# Substitutions in a nanobody designed against MEC-6

The target was mechanosensory abnormality protein 6 (MEC-6) from Caenorhabditis elegans.

Target sequence: DLNKRVYNHTPGPCRVLTDNYKGTAGMTYVESQKRVYITLGYGRAHDLKTKTGIAFYKTNRTDGRSQQEMYDLIEMTINWNGYEYKKEFIPTGIDSYSSSNGRVLLYVINAHPNHQCIHFFQIVESSKLNHRKAICDPSFSSLQDIAVVGPDRLFVTNMAAFGRGWAQILEFSLQTGQGAVYYYDGSKLSTAASSLIAPTGIGYDAKRRILYVGSMIRESIFAYKVAKDTTLELLYEMMLLTSPIGVFVESKTGDIWIAAHPVIHESAWHYTHPENQNIHSPSQILRIRIQEEGNSWVTTEPYANDGATISASSSVVFTDEQMLIGSSFGRLLHCDLTHSYIT

Starting nanobody, numbered sequentially along the chain: QVQLQESGGGLVQPGGSLRLSCAASGFTFSSYWMSWVRQAPGEGREWVSSITQSGDEKYYADSVKGRFTIARDNVKNTLYLLMDSLKSDDTAVYYCARDRWSEGLEEFDYWGQGTQVTVSS

Modelled complex:
């Protein structure tokens, strides 16, 4: 796997929506609003001058906006309600909960190098967020992604218990798992799965009650049944032969979209030098349709790039024949999907 | 003292239209989401529609989507519900409710007295 080459292709016409932010690490789709929410500014982990925030992209192409306005990002204003936090807000993983009456909650990982938290927001206007609370448990050493299963009820992945540096390198080299999935039930945090090897992306299929968890080092997606008491039962492993980083599950079909790093050592090199725009790592998007649980699935590759257009893709959203791709290292890419044989 | 007063209900034939109003007083109207909720005879309360503080986002129950329009006038402190293409199933008492979402809660804390809408063939 160390010498893989990536051949560029796209599912249709693509364009860069923004190159002005140093990181578009995470995204979530809110169907009731027809919006994709995007976390901005992961580069602040390495450059304190980097602007951070949350923005959204409107997916409705027929709402009467001009062609120029159709691709705009709209930045959210955050009312912190007097919450005192460390100066650095470095938003990465994000997910949402929508109630039937249009109310939306957002949950965002602050990937601060020394103080990681999950921040709870409510959307109170078109472009305003109210901060409600944060959980900042000492076990949070390397939070990666969130999957929401109900109001204030969520799973979160923590990639490595030892944090960063030589201990983390040793952990991954020996393929010994110190990663975990934690569960927050609205009041208490517990361990839902432990001894995982580099868990990264996480996505939830609410209709089927299946939680998908990526393992960067095992190059696989693990499927867990979520019991009514929210305990996890491992069902099967889908080996991808590429390192999954972001996981998005379509609510209607259950199709699984994966942002992946096909050449993991090139992405690791970029993470050690995030400000260097001359370092490129391939970006890959997979789409998996389950044919028979545990026995068969169909995998397609709607997007691949050698890293020149977008480096080390970290998140993906698909909706309304549109695909958005985010990266911890900069750009946000939008593609129209022309007719696909799998859909 | 928070007060919500609904008006505009009445008897209408199927396919007809009505416009409900809700006059609000005793609070800063523009600071709250507002909602319409209805209750048919012998049934529980059913959420109908909600509107954000500025009116920039509007939400509807599937049963009324495309037929009802919610609006607000923050100068007159008035909430509206325009009801078109009325069906017998729309017969209910319609309540104006102040929504606590702006305070971080998913509930209604103040209600009007209600106005009766009857759709009869």
């Amino acid at each position: 796997d160390l010498n893989k080459r990536v051949y560029n292709h796209t599912p249709g016409p693509c364009r860069v929506l923004t190159d002005n932010y140093k990181g578009t690490a995470g995204m979530t789709y809110v169907e009731s609003q027809k919006r994709v929410y995007i976390t901005l500014g992961y580069g602040r982990a390495h450059d304190l001058k980097t602007k951070t925030g949350i923005a959204f992209y409107k997916t409705n192409r027929t709402d009467g906006r001009s062609q120029q306005e159709m691709y705009d990002l709209i930045e959210m204003t955050i009312n912190w309600n007097g919450y005192e936090y460390k100066k650095e807000f470095i938003p990465t993983g994000i997910d949402s909960y929508s109630s039937s009456n249009g109310r939306v909650l957002l949950y965002v990982i602050n990937a601060h190098p020394n103080h990681q938290c999950i921040h709870f927001f409510q959307i109170v206007e078109s472009s305003k967020l109210n901060h409600r609370k944060a959980i900042c448990d000492p076990s949070f050493s390397s939070l990666q992604d969130i999957a929401v299963v109900g109001p204030d009820r969520l799973f979160v992945t923590n990639m490595a218990a030892f944090g960063r540096g030589w201990a983390q390198i040793l952990e991954f080299s020996l393929q010994t798992g110190q990663g975990a999935v934690y569960y927050y039930d609205g009041s208490k945090l517990s361990t839902a799965a432990s001894s995982l090897i580099a868990p990264t992306g996480i996505g939830y299929d609410a209709k089927r009650r299946i939680l998908y968890v990526g393992s960067m080092i095992r190059e696989s997606i693990f499927a867990y049944k979520v019991a009514k008491d929210t305990t996890l039962e491992l069902l099967y492993e889908m080996m991808l032969l590429t390192s999954p980083i972001g996981v998005f599950v379509e609510s209607k079909t259950g199709d699984i979209w994966i942002a992946a790093h096909p050449v993991i050592h090139e992405s690791a090199w970029h993470y050690t030098h995030p400000e260097n725009q001359n370092i490129h790592s391939p970006s890959q998007i997979l789409r998996i349709r389950i044919q028979e649980e545990g026995n068969s699935w169909v995998t397609t590759e709607p997007y691949a790039n050698d890293g020149a257009t977008i480096s080390a893709s970290s998140s993906v959203v698909f909706t309304d024949e549109q695909m958005l791709i985010g990266s911890s290292f900069g750009r946000l890419l939008h593609c129209d999907l022309t007719h696909s044989y799998i859909t | 003292q928070v007060q919500l007063q609904e008006s505009g209900g009445g008897l209408v034939q199927p396919g007809g239209s009505l416009r409900l109003s809700c006059a609000a007083s005793g609070f800063t109207f523009s600071s709250y989401w507002m909602s319409w909720v209805r209750q048919a005879p012998g049934e529980g309360r059913e959420w109908v529609s909600s509107i954000t503080q500025s009116g920039d986002e509007k939400y509807y129950a599937d049963s009324v989507k495309g037929r009802f329009t919610i609006a607000r006038d923050n100068v007159k402190n008035t909430l509206y519900l325009l009801m078109d293409s009325l069906k017998s199933d729309d017969t209910a008492v319609y309540y104006c409710a102040r929504d606590r979402w702006s305070e971080g809660l998913e509930e209604f804390d103040y209600w009007g007295q209600g106005t009766q809408v009857t759709v009869s063939s």

All structures and effects on binding were computed from a model's assessment of the interface, and none was measured.

(1) The first mutant carried Q53N in CDR2. The starting nanobody could not be placed reliably on the target, so Q53 had no assignable contacts. The substitution was evaluated for its effect on binding, and the computed call was unfavorable. The shorter amide left the placement just as unresolved, so no contact explained the decline. The starting design remained the current lead.

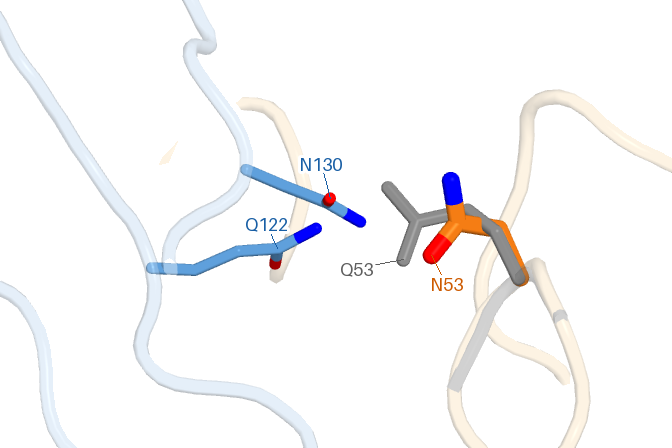
Binder substitution Q53N near target Q122 and N130, with the old binder laid onto the new pose, the old side chain in gray, the new one in orange and target residues in blue. These views use one predicted model apiece and draw its polar contacts as dashes; the discussion ignores those that don't recur across predictions.

(2) S35N in CDR1 was combined with L105Y in CDR3, again at positions with no assignable contacts. The pair probably improved binding, according to the prediction. The nanobody now adopted a defined pose, although neither N35 nor Y105 touched the target consistently. Any benefit may have been indirect, perhaps through loop conformation, and could not be assigned to either substitution. This mutant became the current lead.

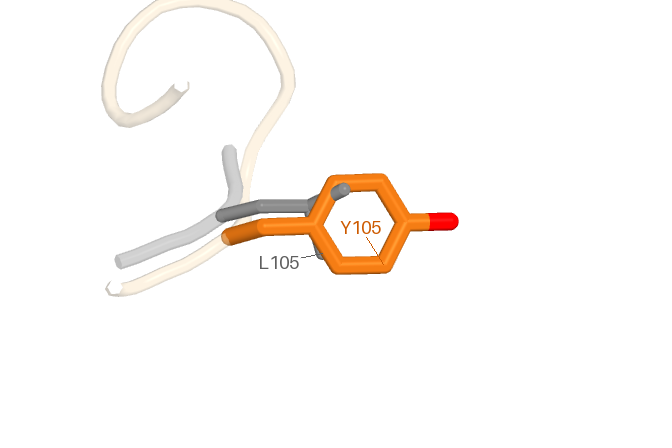
Binder substitution L105Y, with no target residue close enough to be drawn.

(3) The reversion N35S was combined with Q53Y in CDR2 and S102T in CDR3. In the current lead, N35 had no stable partner, Q53 lay against target E125, and S102 grazed target N130. For this binder, the set was predicted to be binding-neutral. Y53 rested on target V124 and E125, while S35 and T102 behaved like their predecessors. Binder D56 gained contact with target E125, but binder Y59 lost its hydrogen bond to target Q33, so gains and losses may have cancelled. The current lead was kept.

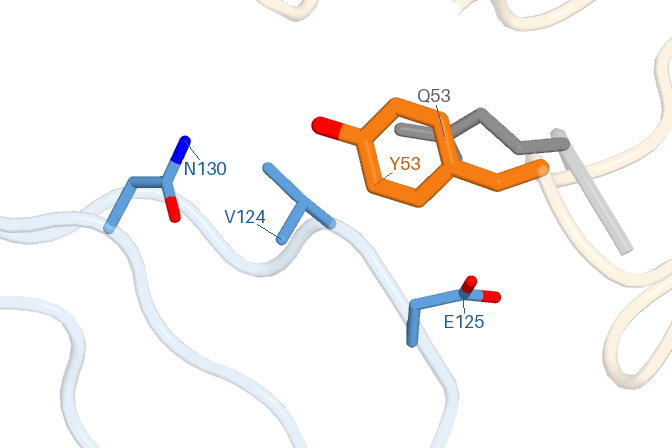
Binder substitution Q53Y with target V124, E125 and N130.

(4) N35S and S102T were next combined with E106L in CDR3. Binder E106 had lain against target R103 and formed a salt bridge with it. The combination seemed to diminish predicted affinity sharply, and the mutant had no reliable pose. Because the other two substitutions had been tolerated in mutant 3, the likeliest cause was the replacement of a carboxylate by a hydrocarbon beside a positively charged arginine. The mutant was discarded.

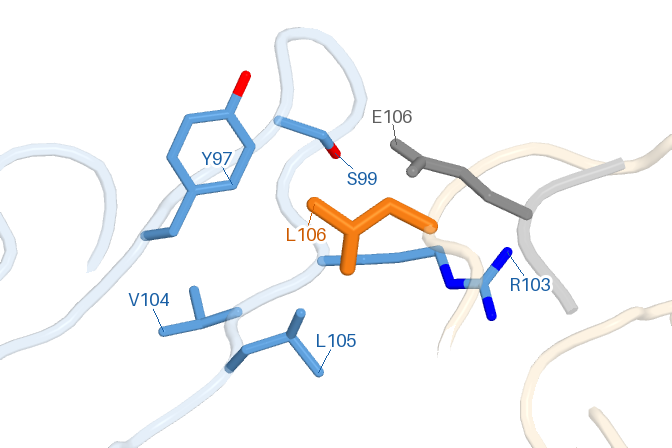
Binder substitution E106L with target Y97, S99, R103, V104 and L105.

(5) D56H in CDR2 was paired with F108D in CDR3. D56 had contacted target S126 and hydrogen-bonded to its backbone, while sitting near the like charge of target E125. F108 had brushed target N101 and R103. Modeling suggested that the binder lost affinity upon these substitutions. The pose changed, and neither new residue held a target contact. Relieving the charge repulsion apparently did not make up for losing the hydrogen bond, the aromatic ring or both. The current lead was unchanged.

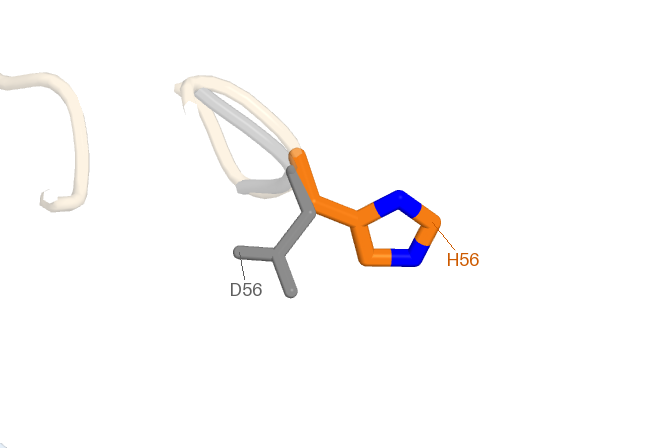
Binder substitution D56H, with the old binder laid onto the new pose and no target residue near enough to be drawn.

(6) E57H and Y59Q were introduced together in CDR2. E57 had formed a salt bridge with target R35 and touched target S126, while Y59 had hydrogen-bonded to target Q33 and covered target G102. For this variant, predicted affinity fell steeply relative to the current lead. No dependable pose remained. A mostly neutral histidine would be a poor partner for arginine, and glutamine lacks the flat surface of tyrosine, so either change could have contributed. Neither was retained.

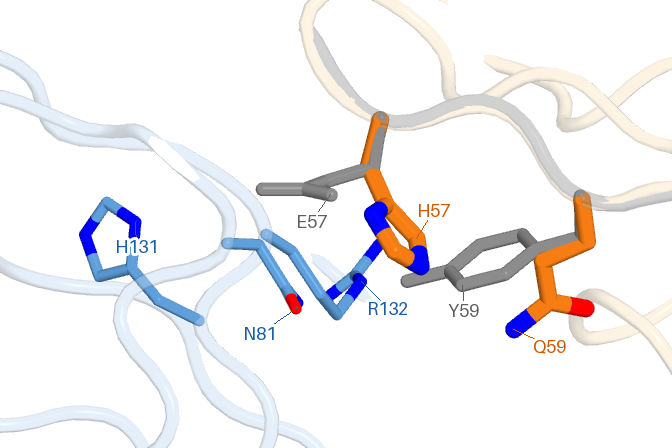
Binder substitutions E57H and Y59Q near target N81, H131 and R132, with the old binder laid onto the new pose.

(7) N35S and S102T were combined with S50V in CDR2. S50 had hydrogen-bonded to the backbone of target N101, whereas N35 had no stable partner and S102 only grazed target N130. The set was evaluated for its effect on binding, and the computed call was strongly favorable. V50 touched target N101 only lightly and S35 made no lasting contact, but T102 now sat against target V124 and formed a backbone hydrogen bond to target N130. Binder D56 also gained contact with target E125, and binder E106 hydrogen-bonded to target S99. Since N35S and S102T had brought no gain in mutants 3 and 4, V50 may have helped the loops settle so that the added methyl group of T102 met the target valine. All three substitutions were carried forward.

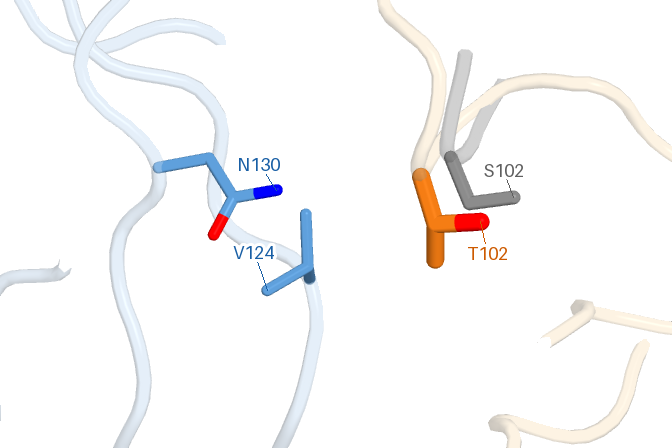
Binder substitution S102T with target V124 and N130.

(8) This mutant carried S31D in CDR1 together with V50T and Q53E. S31 had no consistent contact, V50 skimmed target N101, and Q53 lay against target E125. On the model's assessment, the set probably impaired binding severely. The nanobody could no longer be placed with confidence. Repulsion between binder E53 and target E125 was a plausible cause, although the three effects were not separated. The current lead stood.

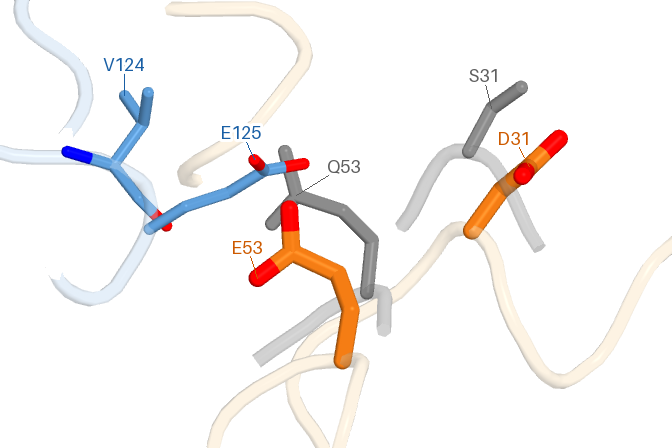
Binder substitutions Q53E and S31D with target V124 and E125.

(9) V50T and Q53E were then combined with E106Q. In the current lead, E106 hydrogen-bonded to target S99 and lay against target R103. For this binder, the set was predicted to hinder binding greatly. T50 still skimmed target N101, E53 sat against the like-charged target E125, and Q106 touched target R103 without offering a complementary charge. Binder D56 lost a hydrogen bond to target S126. New contacts from binder T52, W101 and G104 to target E125, V104 and Q122, respectively, did not compensate, suggesting that matching charges mattered more. The mutant was not kept.

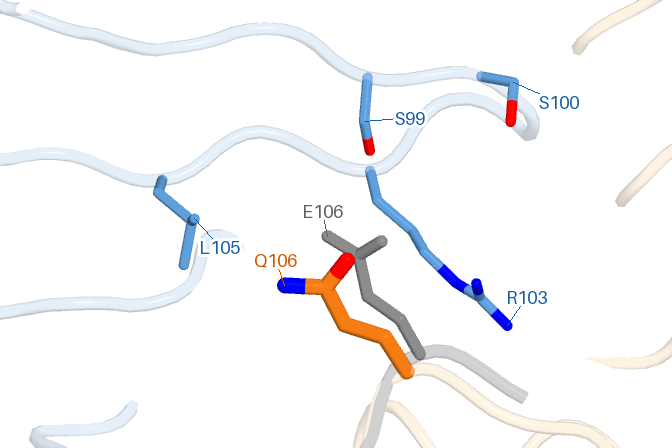
Binder substitution E106Q with target S99, S100, R103 and L105.

(10) V50T was combined with the framework substitution K65E and with Y105F in CDR3. V50 and Y105 had made only glancing contact with target N101 and Q122, respectively, and K65 had no stable partner. The set seemed to enhance predicted affinity slightly. The new residues made much the same contacts as the old, and binder Y59 lost its hydrogen bond to target Q33, so the contacts did not explain the gain. The tolerance of T50 here pointed to its accompanying substitutions as the likelier liabilities in mutants 8 and 9. This mutant became the current lead.

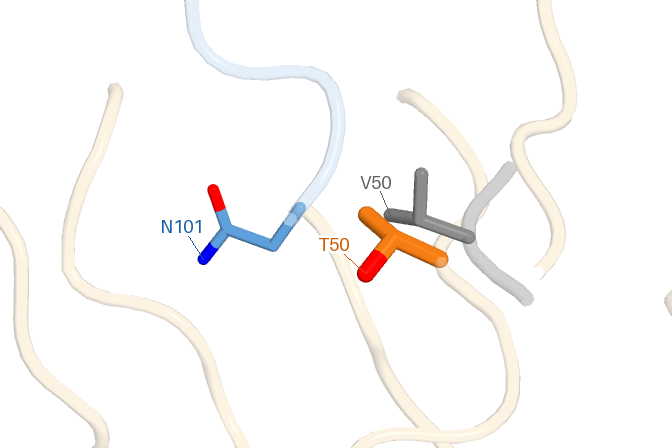
Binder substitution V50T with target N101.

(11) K58T in CDR2 was paired with F108Y. K58 had no lasting contact, and F108 brushed target N101 and R103. Modeling suggested that the binder retained about the same affinity. Y108 hydrogen-bonded to target N101, and binder T50 bonded to that residue's backbone. A hydrogen bond to target S126 passed from binder D56 to E57. The added bonds may have been worth little more than the bonds to water they would replace. The current lead was kept.

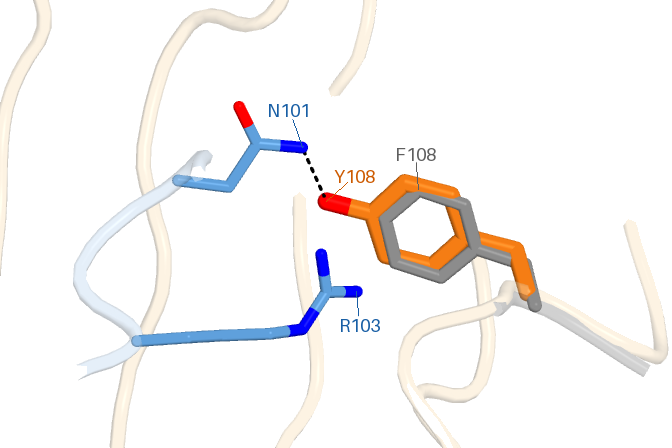
Binder substitution F108Y with target N101 and R103.

(12) F108Y was next paired with S31T, at a CDR1 position that had no consistent target contact. For this variant, predicted affinity stayed level with the current lead. Binder Y108 and T50 again hydrogen-bonded to target N101, while T31 found no partner. This supported the inference that extra polar contacts to that target residue added little. Neither substitution was adopted.

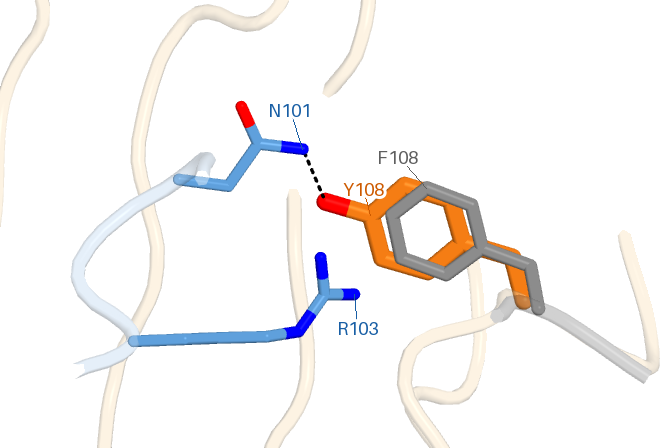
Binder substitution F108Y in mutant 12, with target N101 and R103.

(13) S31T and K58T were combined with F105Y. Of the three old residues, only F105 reached the target, grazing its Q122. By the prediction, the set probably made no difference to binding. Y105 kept that light contact, and neither threonine engaged the target. Binder W47 gained contact with target S100, and the hydrogen bond to target S126 again moved from binder D56 to E57. The substituted positions appeared too peripheral for these changes to matter, and the current lead stood.

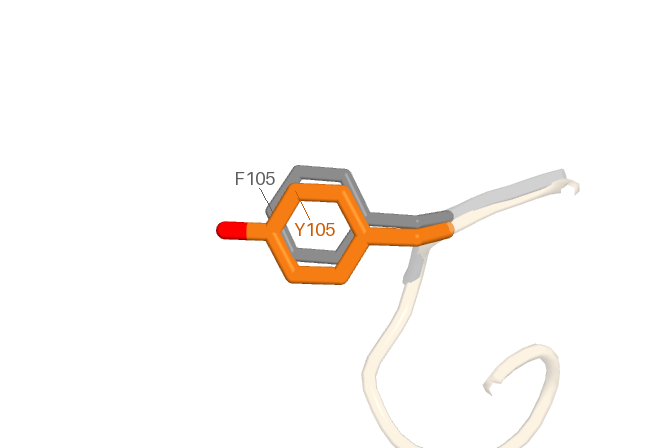
Binder substitution F105Y, with no target residue close enough to be drawn.

(14) W33I in CDR1 was combined with T52L and S54R in CDR2. W33 had lain across target G102, R103 and V124 and hydrogen-bonded to the backbone of the last. T52 had lightly touched target V124 and E125, and S54 had bonded to target E125 through both backbone and side chain. The set seemed to diminish predicted affinity drastically, and no reliable pose was found. Isoleucine offers neither the breadth nor the hydrogen-bond donor of an indole, and the bulkier CDR2 residues may have crowded target E125 despite arginine's complementary charge. The individual effects were unresolved, and the mutant was discarded.

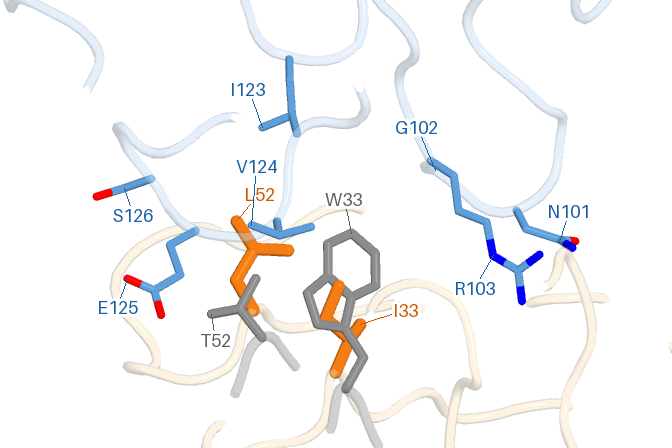
Binder substitutions W33I and T52L with target N101, G102, R103 and I123 through S126.

The best design overall was mutant 10, which differed from the start by S50T, K65E, S102T and L105F. It had a confidently modeled interface and was predicted to bind far better than the starting nanobody.

Final sequence: QVQLQESGGGLVQPGGSLRLSCAASGFTFSSYWMSWVRQAPGEGREWVSTITQSGDEKYYADSVEGRFTIARDNVKNTLYLLMDSLKSDDTAVYYCARDRWTEGFEEFDYWGQGTQVTVSS

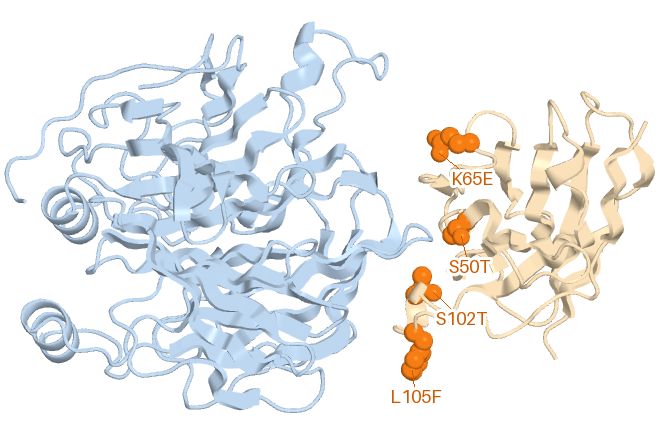
The final complex, with the target in pale blue, the binder in pale orange and side chains that differ from the start as orange spheres.

The predictions favored a binder with two tryptophans, W33 and W101, that covered target R103 and V124 and hydrogen-bonded to the target strand running from Q122 to V124. The small, branched binder T102 also met target V124, while aromatic binder W47 and Y59 rested on target N101 and G102. Acidic side chains suited the target's arginines, with binder E57 facing target R35 and binder D99 and E106 facing target R103. Target E125 and S126 were served by a neutral binder residue at 53, a small hydrogen-bond donor at 54 and aspartate at 56. Binder W47, D99 and W101 were never varied, so their roles rested on modeled contacts alone.

Valine or threonine suited binder position 50, and the modest changes S31T, K58T, F105Y and F108Y made little predicted difference. Although the evidence came from combined substitutions, the predictions argued against placing an acid at binder position 53, removing the charge at 57 or 106, stripping the aromatic ring from 33, 59 or 108, or adding bulk at 52 and 54.